# Fitting a minibinder to the loops of an Obg domain

How does a small helical protein grip a surface made mostly of loops? Loops expose backbone groups that water already satisfies, and here they lie among hydrophobic and charged side chains. A binder has to cover the greasy parts while replacing the hydrogen bonds it takes from water.

Our target is the Obg domain of the GTPase Obg from Dehalococcoides mccartyi: MFDRVEINIKAGDGGSGKVSFRREKFVPYGGPDGGDGGDGGNVYLEADSGLYSLLNFKHKRVHKASNGEGGMGSRCTGHNGADLVIKVPVGTVATILEENGQKRVLADLAADGDRTLVAHGGQGGLGNTHFVSSTNQAPMLAQKGQPGGEYDLILELKLI

Our first working design is a 64-residue minibinder with three helices: PNDNNLDAELIDEGAEEAREKGLDVDRYAAAGRRVARRIKNGEASFDTMEELFAAYDEAVRELQ

Folding the sequences together gives this model.
């Protein structure tokens, strides 16, 4: 007997970098102080011997890790998004549907505490402090954070 | 880093905040938007930060 569910998972997006300047006495354009965005949270599966079915997944199909926060002034990096750890029963097999349409067995979570990464969070974007050059002390550039991975998973549990 | 991920909205937000502080950054903002537009339109791509810096510096000089 098998218990089987399909879920969508989304790792967090990276936060964007900041274009920011501080005022400085006697410096007309100030100094750049935009911080980086934080990284988006990862999504993991983890086997938990206290779980015996996949029923909880039948009512919640979408599972998202947190996005990274945007960069801030004063060279403050945005906070990384919290990772999402999805607990599954021991003996769960996870299969991922890749963008090319192929199915790939991602993991067989056979022992309590086995953990596997299923989606990478997006990298945070660089703030304007990274774009200073010898000829440009007032950079107006920042990077947008990168998107986190998004996948459909099939979770299957053998019930003996 | 992925240089194609520059964003003109971030530049515009930063320029507005700098203007509220009385900072004169408009030329640098215009240069940044030009470089971001070229990347977005597929007209430019940069493999290194040094190449990006050179393109930005050139754009700043062009707007003097």
């Amino acid at each position: 007997m098998f218990d089987r569910v399909e879920i969508n998972i989304k790792a967090g997006d990276g936060g964007s970098g900041k274009v920011s300047f501080r005022r400085e006495k006697f410096v007309p354009y100030g100094g750049p102080d935009g911080g980086d965005g934080g990284d988006g949270g990862n999504v993991y599966l983890e086997a938990d011997s206290g779980l015996y079915s996949l029923l909880n997944f039948k009512h919640k199909r979408v599972h998202k890790a947190s996005n990274g926060e945007g960069g801030m002034g004063s060279r403050c990096t945005g906070h990384n998004g919290a990772d999402l750890v999805i607990k599954v029963p021991v003996g769960t097999v996870a299969t991922i549907l890749e963008e090319n349409g192929q199915k790939r067995v991602l993991a067989d979570l056979a022992a309590d505490g086995d953990r596997t990464l299923v989606a990478h969070g997006g990298q945070g974007g660089l703030g304007n402090t990274h774009f200073v050059s010898s000829t440009n002390q007032a950079p107006m550039l920042a990077q947008k954070g990168q998107p986190g991975g998004e996948y459909d998973l099939i979770l299957e549990l053998k019930l003996i | 880093p992925n240089d194609n991920n520059l964003d003109a909205e971030l530049i515009d937000e930063g320029a507005e905040e700098a203007r509220e502080k009385g900072l004169d950054v408009d030329r640098y903002a215009a240069a940044g938007r030009r470089v971001a537009r070229r990347i977005k339109n597929g007209e430019a791509s940069f493999d290194t930060m040094e190449e990006l810096f050179a393109a930005y510096d050139e754009a700043v000089r062009e707007l003097q």

Every structure and binding effect here is computed, not measured, with effects judged by how a structure prediction model rates the interface.

## 1. L10F/Y56F

Binder Leu10 rests on target Ser16 and Ala142. Binder Tyr56 lies against target Asn136, Pro139 and Leu141, hydrogen bonding to Asn136 and the backbone of Ala138 and Met140.

The predicted effect of making both phenylalanine is much weaker binding. The mutant cannot be placed reliably on the target. Losing the tyrosine hydroxyl is a plausible cause, but so is crowding at position 10.

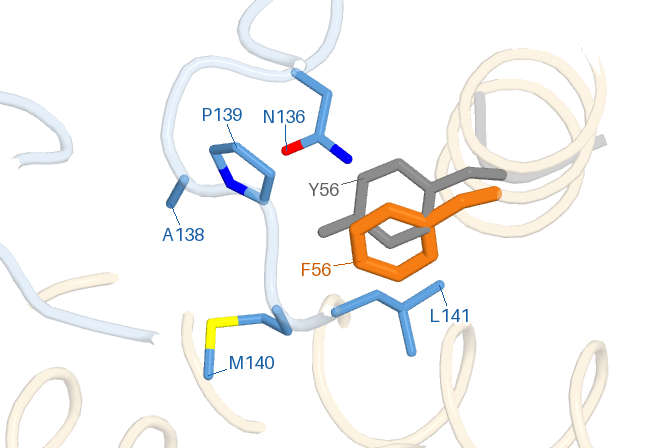
Y56F beside target Asn136 and Ala138 to Leu141, with the old side chain gray, the new one orange and the target blue. Only one of the repeated predictions is pictured each time, with dashes for its possible hydrogen bonds; only those that persist from model to model count as bonds in the text.

## 2. N5W/A15W

Binder Asn5 hydrogen bonds to the backbone of target Lys144, while binder Ala15 grazes target Met140. Both become tryptophan.

Of the working design and this mutant, the better predicted binder is by far the working design. No dependable binding mode emerges, perhaps because one or both rings lack room.

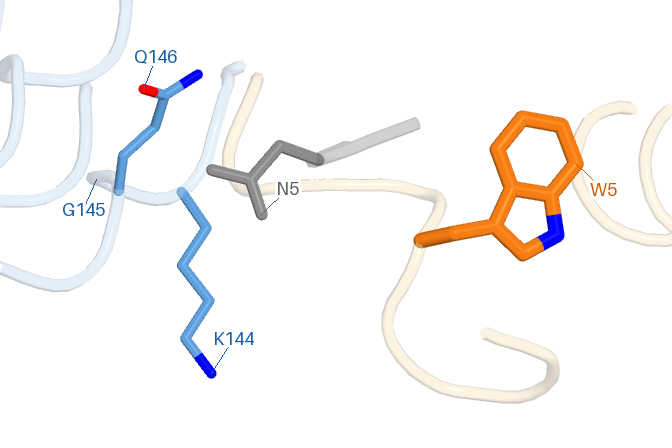
N5W, laid onto the earlier design's pose, near target Lys144, Gly145 and Gln146.

## 3. L6K/D57S

Binder Leu6 leans on target Gln143, and binder Asp57 hydrogen bonds to target Thr135.

L6K/D57S against the working design: much weaker predicted binding. The complex is too uncertain to read, and we cannot separate the added charge at 6 from the shortened side chain at 57.

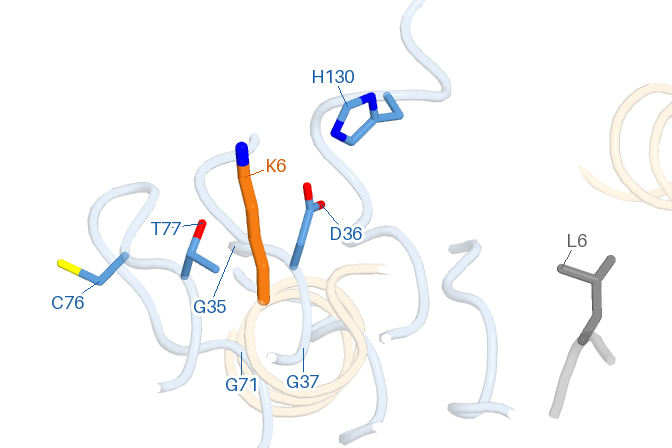
L6K, overlaid on the earlier design's pose, with target residues including Asp36, Cys76 and His130.

## 4. A29I

Binder Ala29, in the second helix, sits against target Met140.

Following A29I, predicted affinity falls steeply, and the binder's placement becomes uncertain. We can infer that a space suited to a methyl group does not accept a larger, branched side chain.

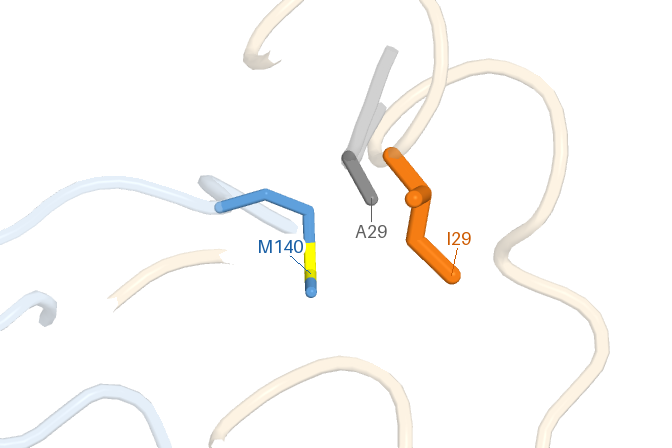
A29I next to target Met140.

## 5. K21N/D57S

Binder Lys21 hydrogen bonds to the backbone of target Phe21, and binder Asp57 to target Thr135. Both are shortened.

The expected effect is that binding gets much weaker. Again there is no trustworthy pose. Either replacement may fall short of its partner.

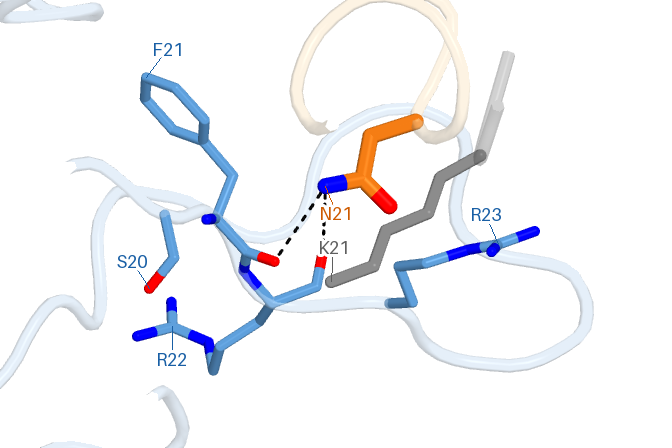
K21N alongside target Ser20 to Arg23.

## 6. D3W

Binder Asp3, in the N-terminal loop, only brushes target Gln143.

Between the working design and D3W, the mutant is predicted to bind far better. Trp3 settles onto target Leu126 and Phe131, probably burying hydrophobic surface that a carboxylate cannot use. The third helix adjusts too: binder Leu52 meets target Leu141, binder Phe53 reaches target Val132 and Ser133, and binder Met49 leaves target Phe131. We carry D3W forward in the working design.

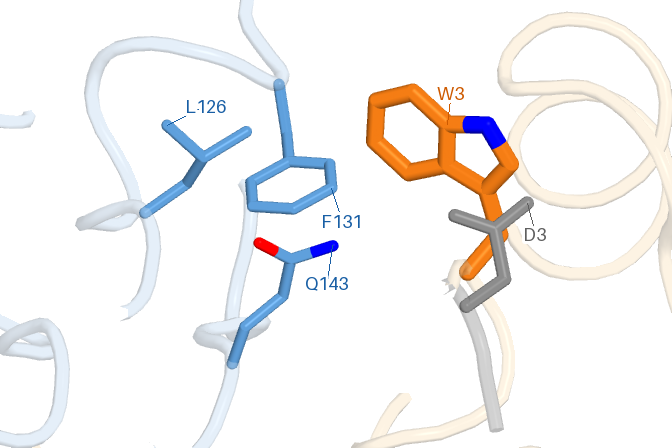
D3W with target Leu126, Phe131 and Gln143.

## 7. E17R/L23R

Binder Glu17 forms a salt bridge with target Lys18. Binder Leu23 nestles among target Phe21, Arg23, Tyr29 and Gly30.

The double arginine mutant versus the working design: weaker, by prediction. The arginines find backbone hydrogen bonds at target Val19 and Gly30, but binder Arg17 now puts positive charge beside target Lys18, and binder Asp24 loses its backbone bond to target Pro28. Repulsion, a disturbed loop or both could outweigh the gains.

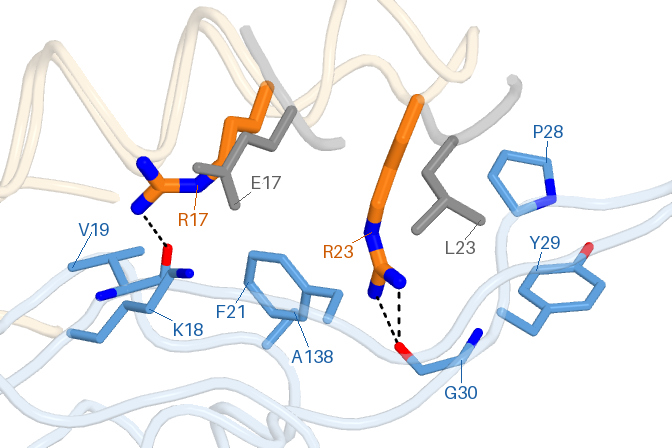
E17R and L23R among target residues including Lys18, Val19, Phe21, Tyr29 and Gly30.

## 8. N2Q/D7W

Binder Asn2 hydrogen bonds through its backbone to target Gln143, and binder Asp7 lies against target Lys144.

Relative to the working design, computed affinity decreases sharply. Gln2 keeps no stable contact, Trp7 still touches target Lys144, and binder Phe53 slips off target Val132. Removing a negative charge near lysine may hurt, though the contacts hardly explain so large a loss.

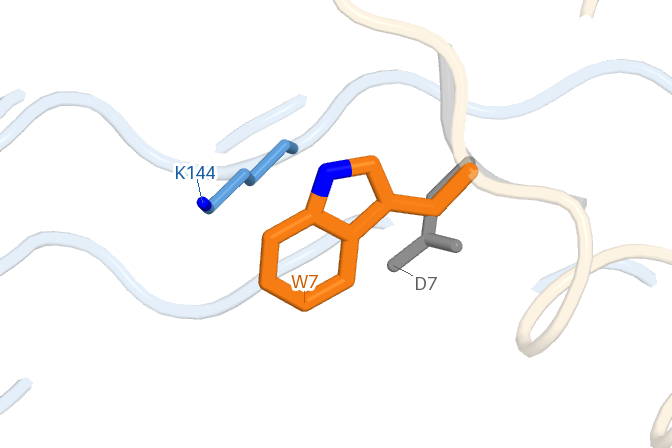
D7W beside target Lys144.

## 9. A18I/D57S

Binder Ala18 skims target Phe21, while binder Asp57 now hydrogen bonds to target Thr135 and Asn136.

This pair is predicted to make binding much weaker, and it leaves no credible pose. D57S has now fared badly with three different partners. That casts suspicion on serine, although none of these mutants isolates it.

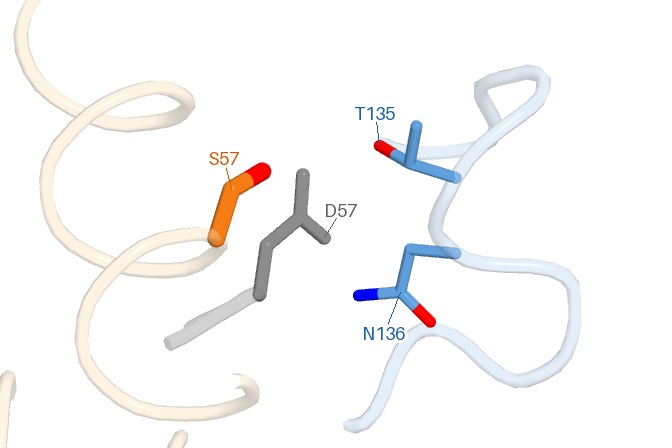
D57S with target Thr135 and Asn136.

## 10. Y28M

Binder Tyr28, in the second helix, contacts target Tyr29, Ala138 and Met140.

Which is the better modelled binder, Y28M or the working design? Neither. Methionine covers the same residues, although binder Tyr56 loses its bond to the backbone of target Ala138. Hydrophobic bulk seems to be enough here, but the working design keeps tyrosine.

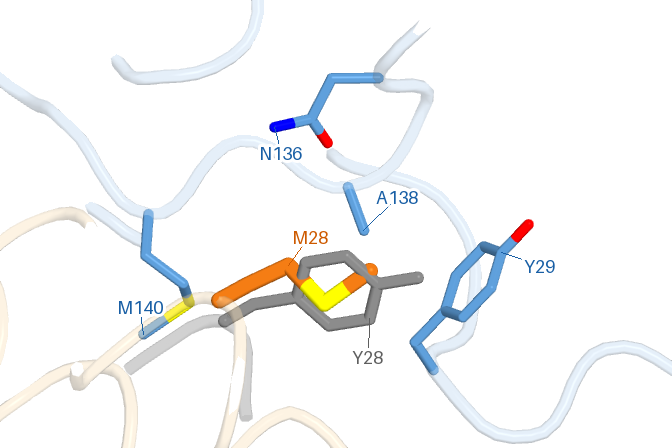
Y28M amid target Tyr29, Asn136, Ala138 and Met140.

## 11. N2T

We return to binder Asn2 and its backbone hydrogen bond to target Gln143.

N2T against the working design: about equivalent in predicted binding. Thr2 makes the same bond, as we might expect of a contact that uses the main chain. Asparagine stays.

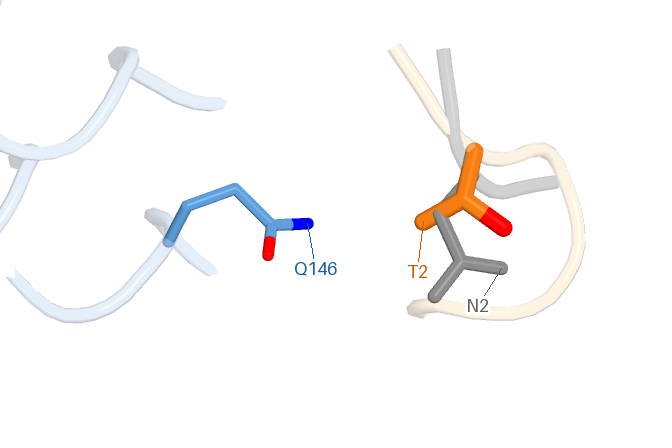
N2T near target Gln146.

## 12. F53S/D57Q

Binder Phe53 covers target Phe131, Val132 and Ser133. One helical turn along, binder Asp57 bonds to target Thr135 and Asn136.

Following F53S/D57Q, predicted affinity increases. Ser53 makes only glancing contact, but Gln57 lies along target Thr135 and Asn136, hydrogen bonding to the former's backbone and the latter's side chain. Binder Met49 regains target Phe131, and target Met140 trades contact with binder Ala29 for binder Tyr56. Glutamine's reach and its ability to donate hydrogen bonds may help, but so may the repacking. Both substitutions join the working design.

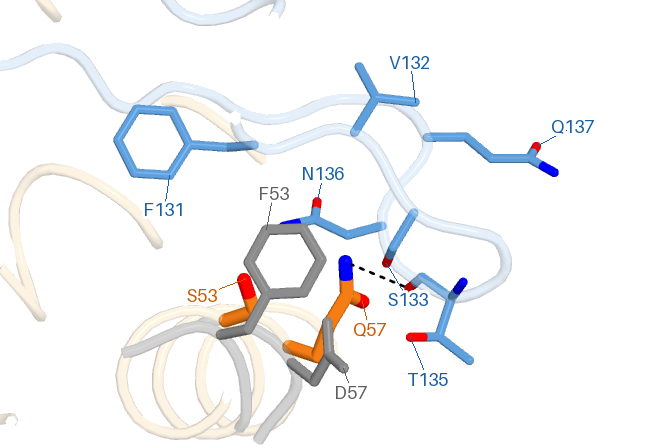
F53S and D57Q facing target Phe131 to Ser133 and Thr135 to Gln137.

## 13. K21N

Binder Lys21 bonds to the backbone of target Phe21. It also rests on target Arg23 and bonds to it through its own backbone.

The predicted effect of K21N alone is weaker binding. Only the main-chain bond to target Arg23 survives, suggesting that the other contacts need lysine's length.

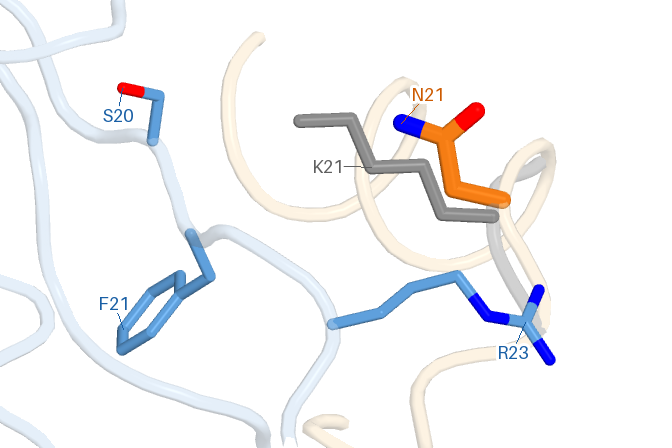
K21N with target Ser20, Phe21 and Arg23.

## 14. K21N/L23F

The same substitution of binder Lys21, beside target Phe21 and Arg23, now comes with one at binder Leu23, which touches those residues plus target Tyr29 and Gly30.

Of the two designs, the working design is expected to bind better. Asn21 loses the same contacts, and Phe23 keeps leucine's partners. Some packing appears elsewhere, but binder Asp24 parts from target Pro28. The ring apparently cannot make up for the missing lysine.

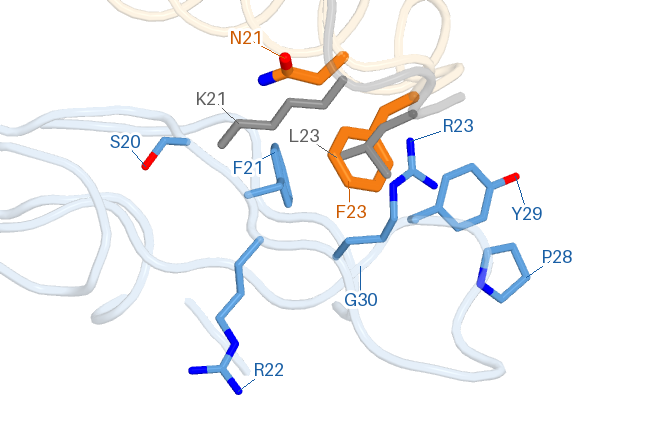
K21N and L23F against target Ser20 to Arg23 and Pro28 to Gly30.

## 15. Y56W

Binder Tyr56 fits against target Asn136 and Ala138 to Leu141, hydrogen bonding to the backbone of Ala138 and Met140.

Y56W versus the working design: far weaker computed binding. Tryptophan retains most of the packing and bonds to target Asn136, but the backbone bonds vanish and binder Gln57 loses hold of that asparagine. This loop seems to need a ring tipped with a hydroxyl, which also fits the mutant containing Y56F.

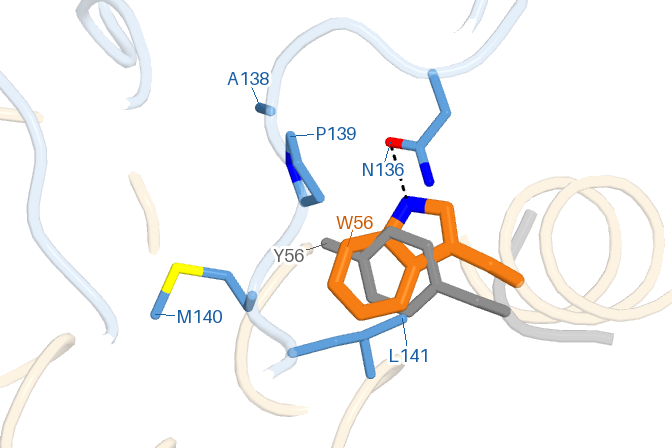
Y56W beside target Asn136 and Ala138 to Leu141.

## 16. L6I/S53L

Binder Leu6 now only grazes target Leu141 and Ala142, and binder Ser53 scarcely reaches target Phe131 and Asn136.

With L6I/S53L, modelled affinity rises. Ile6 engages target Leu141, and Leu53 engages target Phe131. Binder Asp7 gains a backbone bond with target Ala142 and binder Asn5 a bond to target Gln143, while binder Gln57 gives up its bond to target Asn136. Better hydrophobic coverage is a reasonable explanation, though we cannot divide the credit. Both substitutions are carried forward.

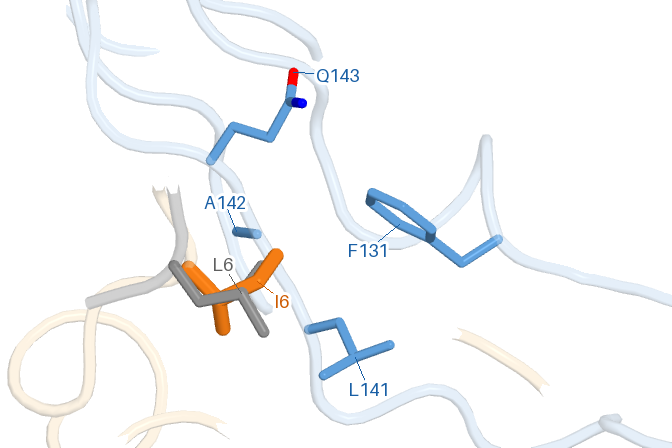
L6I with target Phe131, Leu141, Ala142 and Gln143.

## 17. I11M/Y28M

Binder Ile11 and Tyr28 both press on target Met140, and the tyrosine also meets target Tyr29 and Ala138.

The predicted effect of making both methionine is much weaker binding, with no convincing pose. Y28M alone is tolerated in an earlier background, so suspicion falls on I11M, or on having two flexible side chains around target Met140.

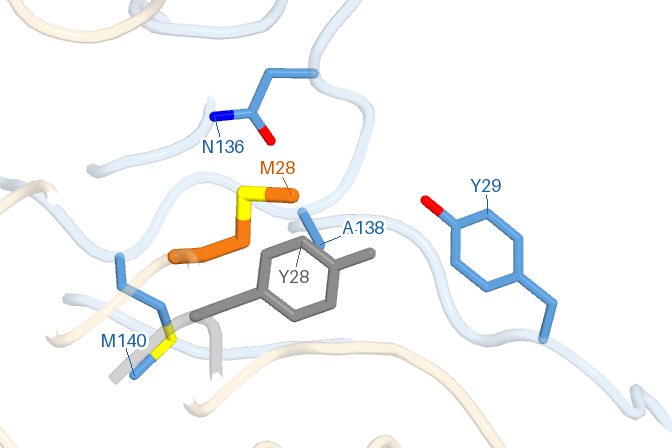
Y28M shown with target Tyr29, Asn136, Ala138 and Met140.

## 18. N2T/G14V

Binder Asn2 has its backbone bond to target Gln143, and binder Gly14 lies just within reach of target Val19 and Met140.

Of this mutant and the working design, the prediction strongly prefers the working design. The mutant finds no reliable placement. Since N2T alone makes little difference in an earlier background, valine is the likelier cause, perhaps obstructing the first helix's close approach.

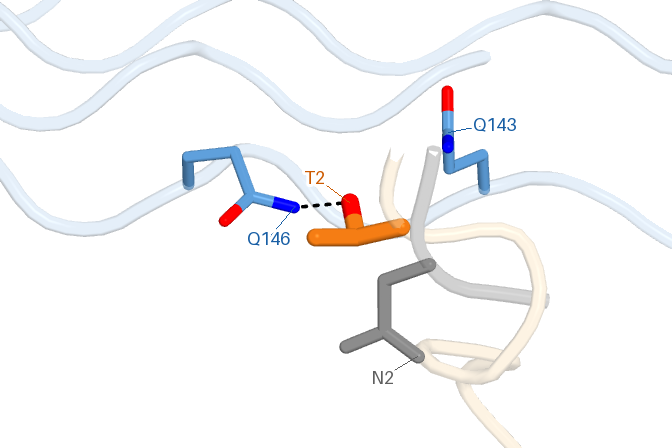
N2T near target Gln143 and Gln146.

## What this target wants from a binder

The best design of the series carries D3W/L6I/F53L/D57Q. Its interface is confidently modelled, and it is predicted to bind far better than the start.

Its sequence is: PNWNNIDAELIDEGAEEAREKGLDVDRYAAAGRRVARRIKNGEASFDTMEELLAAYQEAVRELQ

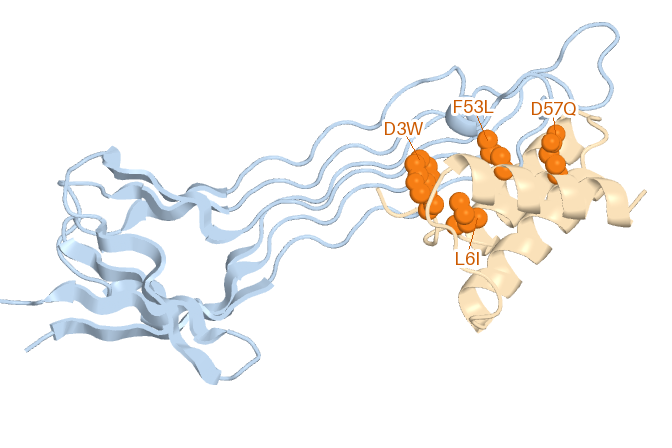
The whole final complex, with the target pale blue, the binder pale orange and side chains that differ from the start as orange spheres.

The predictions favor hydrophobic cover over target Leu126, Phe131 and Leu141. Tryptophan at binder position 3 is the clearest case, accompanied by Ile6, Met49, Leu52 and Leu53.

They also favor side chains that reach the target's exposed backbone: tyrosine at binder position 56, lysine at 21 and, on evidence from a paired substitution, glutamine at 57. The binder's own backbone pairs with the target's at positions 5, 7 and 24, and binder Glu17 complements target Lys18.

Around target Met140, they favor preserving the fit, with alanine at binder position 29, probably glycine at 14 and isoleucine at 11, and a sizeable hydrophobic residue at 28.

The changes to avoid, by these predictions, are extra bulk at those small positions, loss of the hydroxyl at 56 and a shorter side chain at 21. Serine at 57 and positive charge facing target Lys18 also look unfavorable, though we see each only alongside another substitution.